Mutating a nanobody against a Flavobacterium 2'-5' RNA ligase superfamily protein

The target, a 2'-5' RNA ligase superfamily protein from Flavobacterium: MEGHYSVAFYPSETVIAQVKGMKERLSDKVGWFHSKNSVGHITVCEFKASDAVIEKVKQQLTRLADGFEPVKVRLTNFGSYPNGAFFIAPDAISKSNLKPIMKRINDTLIIKNLHKSDDPHLSIARRLTPEHIETAYKMFTEIDTHFLCESMVLRKFNETIKQFEVTDTFPFQGNPQKEIQGTLF

The starting binder, a nanobody (VHH): QVQLQESGGGLVQAGGSLRLSCAASGRGFSIYEMGWYRQAPGKERELVATINIFGTKYYADSVRGRFTIARDNAKNTVYLQMNSLNPEDTAVYYCNAIIPYPGRTLEYMYWGQGTQVTVSS

In silico complex, binder last:
């Protein structure tokens, strides 16, 4: 009855291919790691929802996307968290443009146990040991790429293939109704 | 912070089974993604299995179909059922916990002390 869902930003096909190559190269050095086979993305949130709740969430995402404008995202650094995540980070300007969008999504959704991200990042790997993080930093030293973030996606986890699959895409419209509302404030 | 204590290791014949347990103490067990790693002599520690806060399970290819991870949030415990063991499974097995979402200043990767599993031929 309940599904496992995620809201995310997908980068361009070019960046997806670049990240896939990085995941493959890393796996060749350190062996299997969590998220090795996932499509590169920037997670906004994850949650569980029933079919009825997810239909309401889709309506909320449609309304939000109608008012969002596309954002240029420049990816310029490798980074890690102490929890074993190794990732590509947007530059400071790109983060400052993504964070408000992520916050508005996360504050609007009607999900009680929403697992939110507030630090945009594009994961290469999760749960690497400290030694494997060090290996990753030796393998990956510089990056400077970009994409236009012009939509968000809703994804549902598929237990059979153990991957999230996109179920809906919500294009950012920059709708004139949003500008008219913004003028009123 | 979480503290982790493994148990259930030991000596077992090839083809046999063992069940490892990891008891967690401290606050907030249900917010942690739990996992098992192992380290054989002369090798790097490797990820074996995980179970996230939603109950989704993940397995390394070398153990898929033989090992099962499970959690019991009421008992603050994670388990690793190991079946069809072979000598290549011989290692120290470590329980592991993380908070999977970023933006916190907590220590994010917690380890138990390890429990030895030895599989004889």

The site spans several target loops and strands. Target Arg127 meets binder Glu33, Tyr37, Thr50, Asn96, Ile98 and Met109. The binder's CDR2 loop lies against target His4, Trp32, His34, Lys48 and His115, while CDR3 reaches target Glu46 and the stretch from Tyr81 to Asn83. Numbering is sequential along each chain and follows no antibody scheme.

Each step makes a mutation in the template, the best design so far. All structures and binding effects here are computed estimates that only experiments could confirm.

What happens when p.Asn96Thr puts a hydroxyl in place of an amide at the base of CDR3?

Result: The mutation is predicted to be harmless but brings no gain, so the template stays. Threonine, like asparagine, hydrogen-bonds to target Arg127, which suggests that either small polar side chain can do this job.

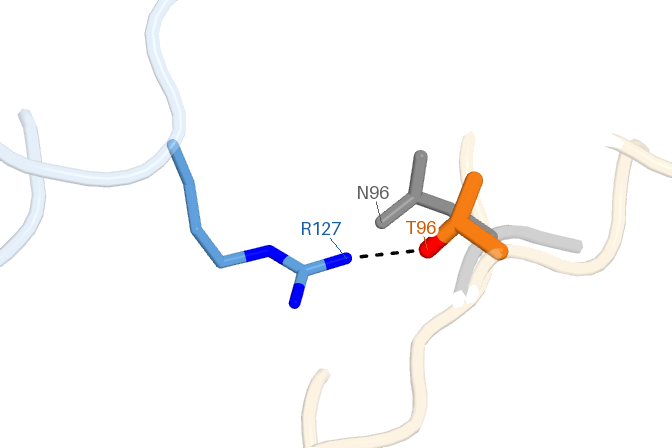
The p.Asn96Thr mutation beside target Arg127, with the old side chain in gray, the new one in orange and the target in blue. The close-ups each come from a single predicted structure, whose polar contacts are dashed; a bond that most other predictions lack is treated as absent in the text.

How does the design respond to p.Tyr108Asp, which trades a CDR3 ring for a short acid?

Result: The calculation has no real preference, and the template keeps its tyrosine. That ring rests on target Pro82, whereas aspartate only grazes target Pro82 and Asn83. Binder Tyr58 also loses touch with target Trp32, with no evident net cost.

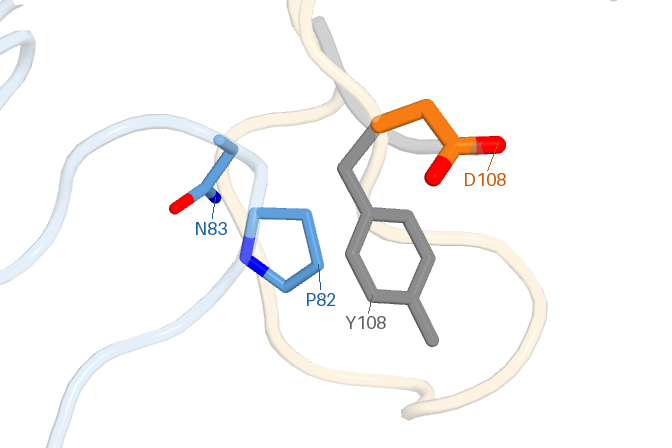
The p.Tyr108Asp mutation with target Pro82 and Asn83.

What does p.Tyr58Met do by placing a flexible side chain in CDR2?

Result: It is favored by the calculation, and the Met58 design becomes the template. Tyrosine lies against target Trp32 and His34, while methionine settles against target Lys162. A flexible, nonpolar chain may suit the hydrocarbon stem of that lysine, though this is an inference.

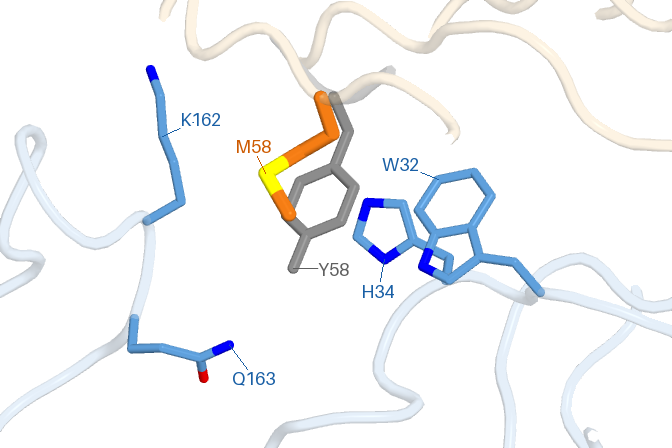
The p.Tyr58Met mutation with target Trp32, His34, Lys162 and Gln163.

What if p.Asn96Ala leaves a methyl group at the base of CDR3?

Result: This is predicted to be harmful and is not kept. Alanine cannot form the side-chain hydrogen bond to target Arg127 and finds no lasting contact of its own. Binder Tyr37 loses its bond to the arginine's side chain too, and binder Thr50 no longer touches it. Position 96 appears to support a wider polar network.

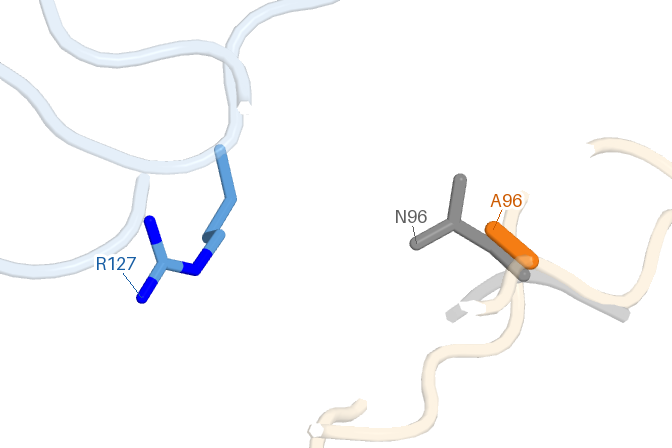
The p.Asn96Ala mutation with target Arg127.

How does CDR3 take p.Pro102His, which exchanges a rigid proline for a polar aromatic ring?

Result: The predicted effect is neutral, and proline stays. Its contacts with target Tyr81 and His121 give way to histidine contacts with target His115 and Lys116. Next door, binder Tyr101 lets go of target Glu46 and His115. The loop seems to find a different arrangement of similar worth.

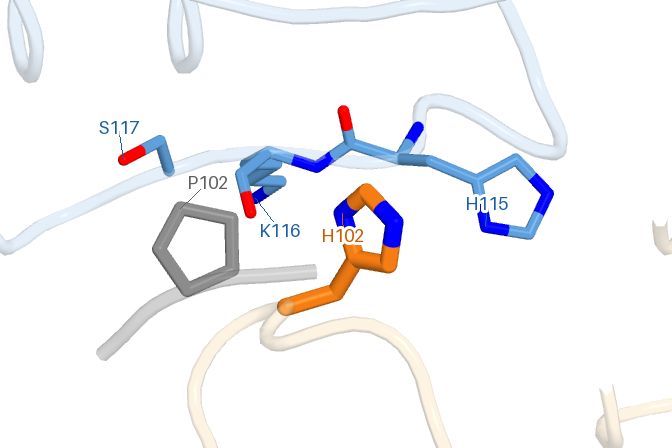
The p.Pro102His mutation, with the old binder laid onto the new pose, near target His115, Lys116 and Ser117.

What comes of moving a side-chain branch in CDR3 with p.Ile98Leu?

Result: The calculation disfavors it, so isoleucine remains. Both isomers touch target Asn83 and Arg127, and the contacts do not explain the difference. Branching close to the backbone may simply fit this spot better.

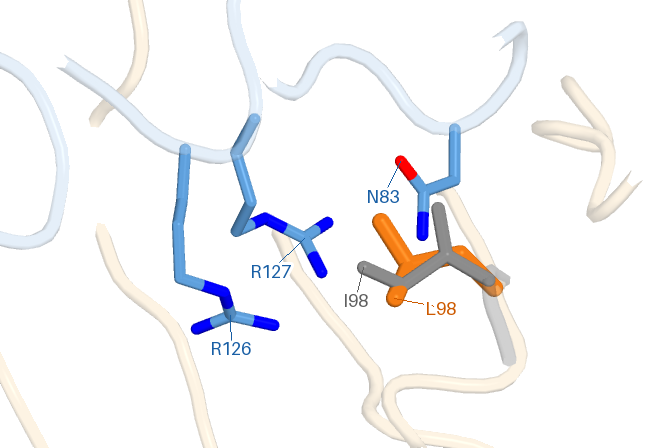
The p.Ile98Leu mutation with target Asn83, Arg126 and Arg127.

What about p.Asn96Trp, which brings a large aromatic ring to the base of CDR3?

Result: It is predicted to be very harmful, and the template keeps Asn96. Tryptophan leans on target Arg127 without hydrogen-bonding to it, and binder Tyr37 again loses its bond to that side chain. Taken with threonine and alanine, this suggests a need for a small hydrogen-bonding residue, with bulk probably adding to the penalty.

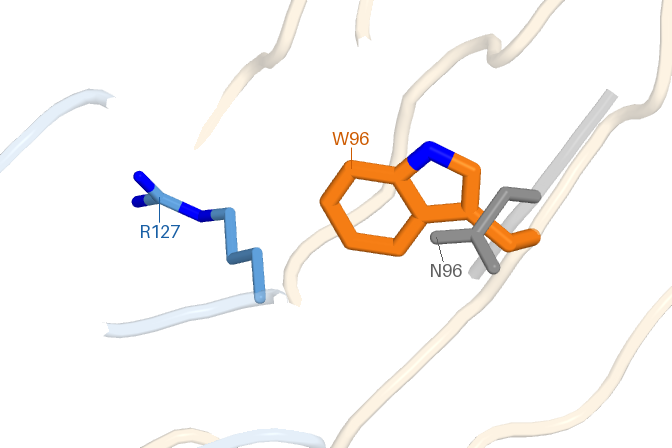
The p.Asn96Trp mutation with target Arg127.

Does enlarging a CDR2 ring through p.Tyr59Trp change the prediction?

Result: Hardly at all; the mutation is predicted to be harmless and is not carried forward. Tyrosine only brushes target Trp32, and tryptophan is similarly marginal against target Trp32 and Lys162. Binder Phe54 gains a backbone hydrogen bond to target Lys48, without a clear benefit.

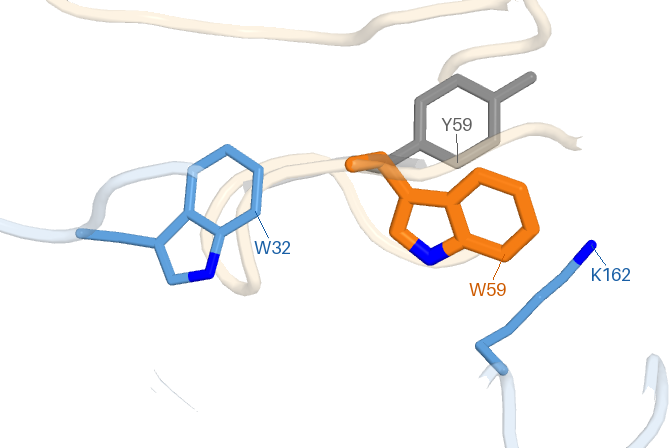
The p.Tyr59Trp mutation with target Trp32 and Lys162.

How does p.Ile53Phe fare, turning an aliphatic CDR2 residue aromatic?

Result: Phenylalanine is disfavored by the calculation, leaving the template as it is. Either residue sits against target His115, so the ring adds no new partner. Over in CDR3, binder Met109 loses its backbone hydrogen bond with target Pro82, hinting that the extra bulk shifts how the nanobody sits.

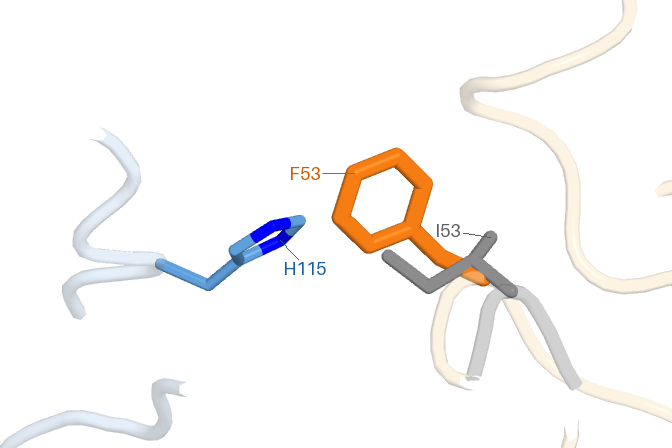
The p.Ile53Phe mutation with target His115.

What is the effect of p.Tyr108Glu, which places the longer of the two acids in CDR3?

Result: The mutation is predicted to be helpful, and Glu108 joins Met58 in the template. Glutamate preserves the tyrosine's contact with target Pro82, which the shorter aspartate scarcely reaches. It may combine enough length with a charged tip that is comfortable in water. The contacts alone do not explain the gain, since no salt bridge appears and binder Glu107 loses a backbone hydrogen bond with target Asn83.

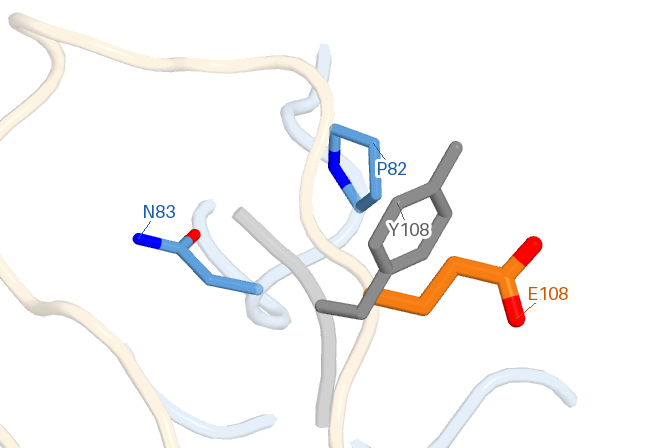
The p.Tyr108Glu mutation with target Pro82 and Asn83.

What follows from p.Met34Ile, a swap between nonpolar residues in CDR1?

Result: The calculation is indifferent, and methionine is retained. Neither residue has more than a glancing contact with target Arg127. In CDR3, binder Tyr101 leaves target Glu46 and His115 for His121, while binder Pro102 picks up target Thr43 and His115. These changes may roughly cancel.

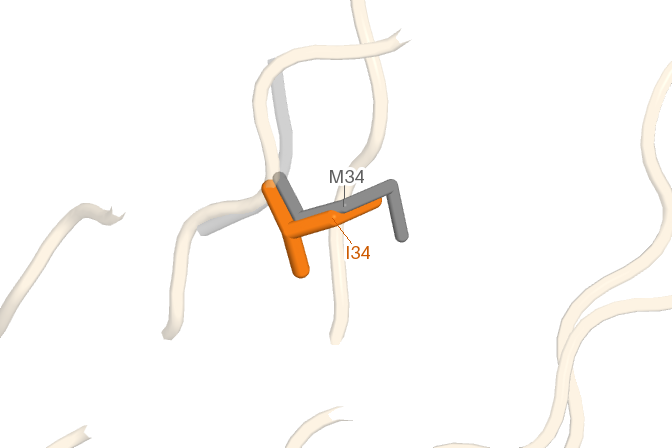
The p.Met34Ile mutation, with no target residue close enough to be drawn.

What happens when p.Phe54Val replaces a CDR2 ring with a compact branched side chain?

Result: Valine is predicted to be harmful and is set aside. In the template, binder Phe54 nestles among target His4, Phe47, Lys48 and His115, and its backbone hydrogen-bonds to that lysine. Valine keeps only a packing contact with target Lys48, apparently being too small to span the patch.

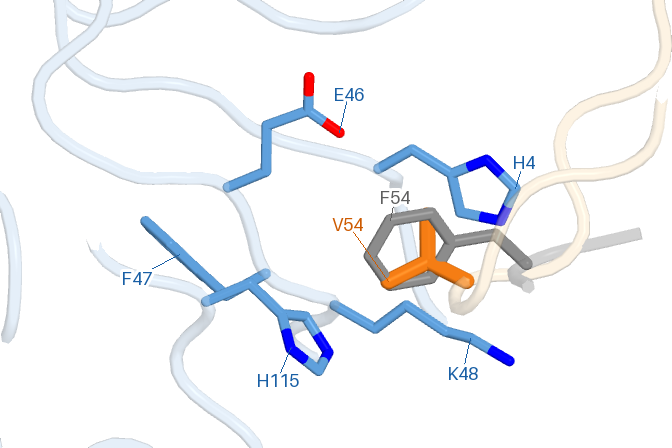
The p.Phe54Val mutation with target His4, Glu46, Phe47, Lys48 and His115.

How does p.Thr50Asn, one polar CDR2 residue for another, compare with the template?

Result: It is disfavored by the calculation, and threonine stays. Both residues touch and hydrogen-bond to target His34, but only threonine also contacts target Arg127. Its branched shape, bearing both a hydroxyl and a methyl, may let it serve both neighbors.

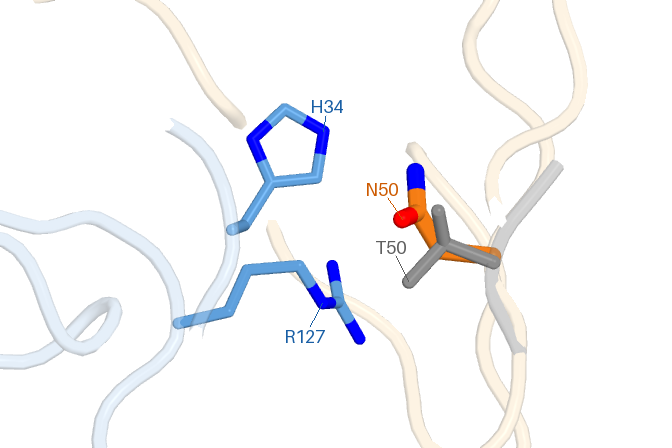
The p.Thr50Asn mutation with target His34 and Arg127.

What does removing a CDR3 hydroxyl with p.Tyr101Phe do?

Result: The change is predicted to be harmless, with no advantage that would alter the template. The hydrogen bond to target Glu46 disappears, yet the ring still lies against target Glu46 and His115. That bond seems to add little, perhaps because water can satisfy the acid equally well.

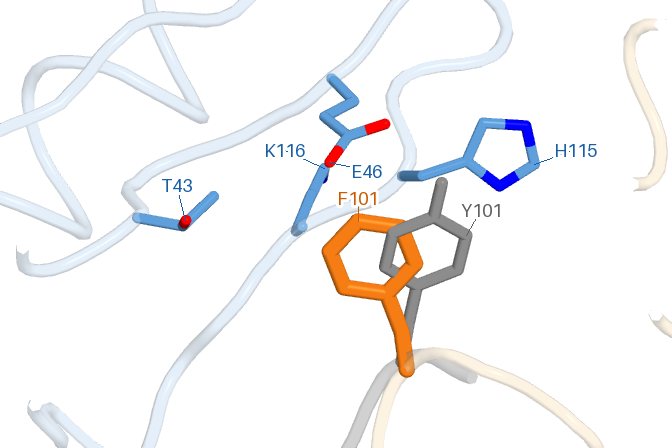
The p.Tyr101Phe mutation with target Thr43, Glu46, His115 and Lys116.

Where does p.Phe54Ile leave the design, with a CDR2 side chain one carbon larger than valine?

Result: The calculation strongly disfavors it, so Phe54 is kept. Isoleucine reaches target His4 and Lys48 but loses target Phe47, His115 and the backbone hydrogen bond. Both branched replacements fall short, suggesting that this patch prefers a broad, flat ring. The contacts do not explain why isoleucine suffers more than valine.

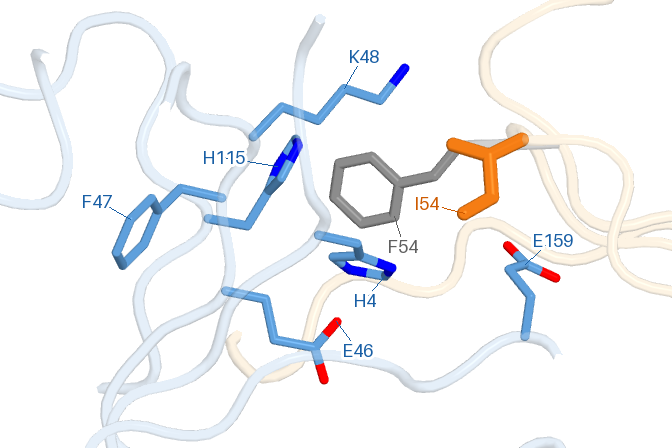
The p.Phe54Ile mutation with target His4, Glu46, Phe47, Lys48, His115 and Glu159.

What if p.Asn52Lys adds a positive charge to CDR2?

Result: This is predicted to be very harmful, and the template is unchanged. Asparagine only skims target His4, whereas lysine brings its charge close to target Arg126. Repulsion is a likely cause, and the backbone hydrogen bond between binder Met109 and target Pro82 is lost as well.

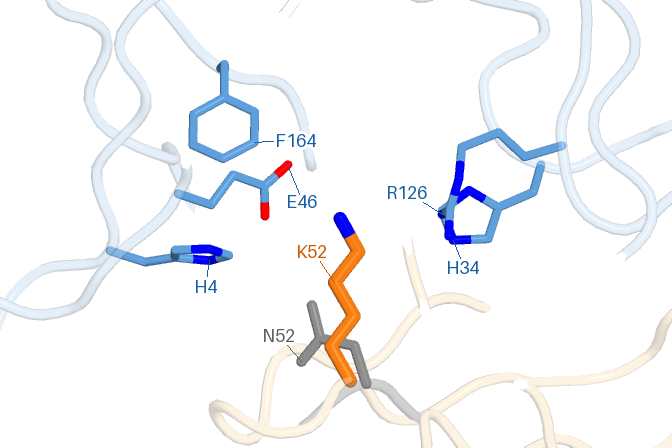
The p.Asn52Lys mutation with target His4, His34, Glu46, Arg126 and Phe164.

How does p.Glu108Leu fare, making this CDR3 position nonpolar?

Result: Leucine is disfavored by the calculation, and glutamate remains. Both touch target Pro82, so that contact cannot account for the difference. Among the residues tried here, only glutamate offers both the reach and a negative charge, which may be why it leads.

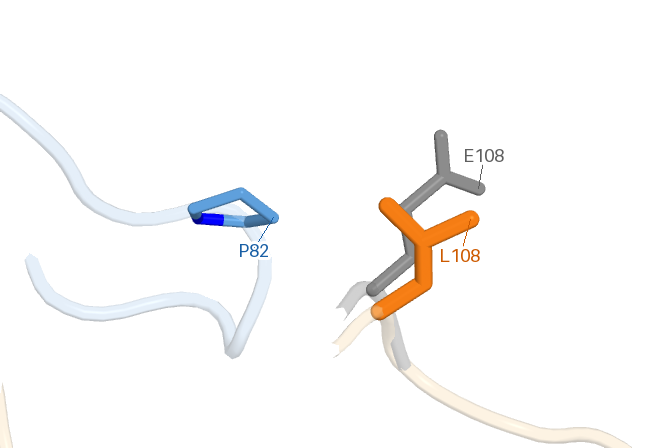
The p.Glu108Leu mutation with target Pro82.

The best design overall carries p.Tyr58Met and p.Tyr108Glu. It is strongly favored by the calculation over the starting nanobody, and its interface is predicted with confidence.

Its sequence: QVQLQESGGGLVQAGGSLRLSCAASGRGFSIYEMGWYRQAPGKERELVATINIFGTKMYADSVRGRFTIARDNAKNTVYLQMNSLNPEDTAVYYCNAIIPYPGRTLEEMYWGQGTQVTVSS

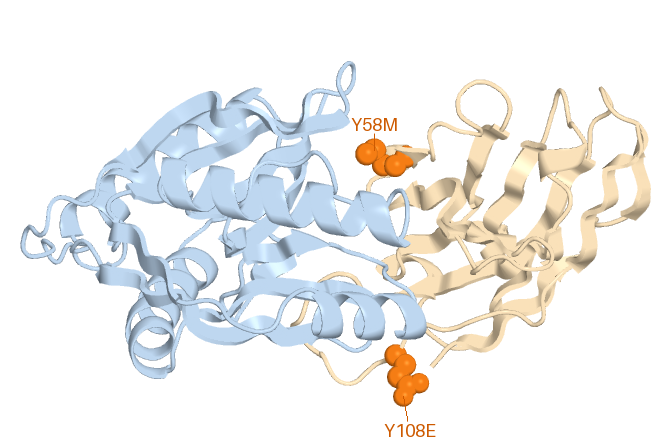
The whole final complex, with the target in pale blue, the binder in pale orange and the mutated binder side chains, Met58 and Glu108, as orange spheres.

The predictions favor a binder that surrounds target Arg127 with closely fitting partners. On the binder, that means a small hydrogen-bonding residue at 96 (asparagine or threonine), threonine at 50 and isoleucine at 98. Binder Glu33 forms salt bridges with target Arg126 and Arg127, and binder Tyr37 hydrogen-bonds to the latter, though neither position is tested by mutation. Elsewhere on the binder, the preferred choices are an aromatic ring at 54, isoleucine at 53, flexible methionine at 58 and a long acid at 108. Binder positions 34, 59, 101 and 102 tolerate the replacements tried.

The changes to avoid, according to the same predictions, are a positive charge at binder position 52, loss of hydrogen bonding at 96, a branched aliphatic residue at 54, phenylalanine at 53 and leucine at 108. Around target Arg127, even mild swaps such as leucine at binder position 98 or asparagine at 50 are expected to weaken binding.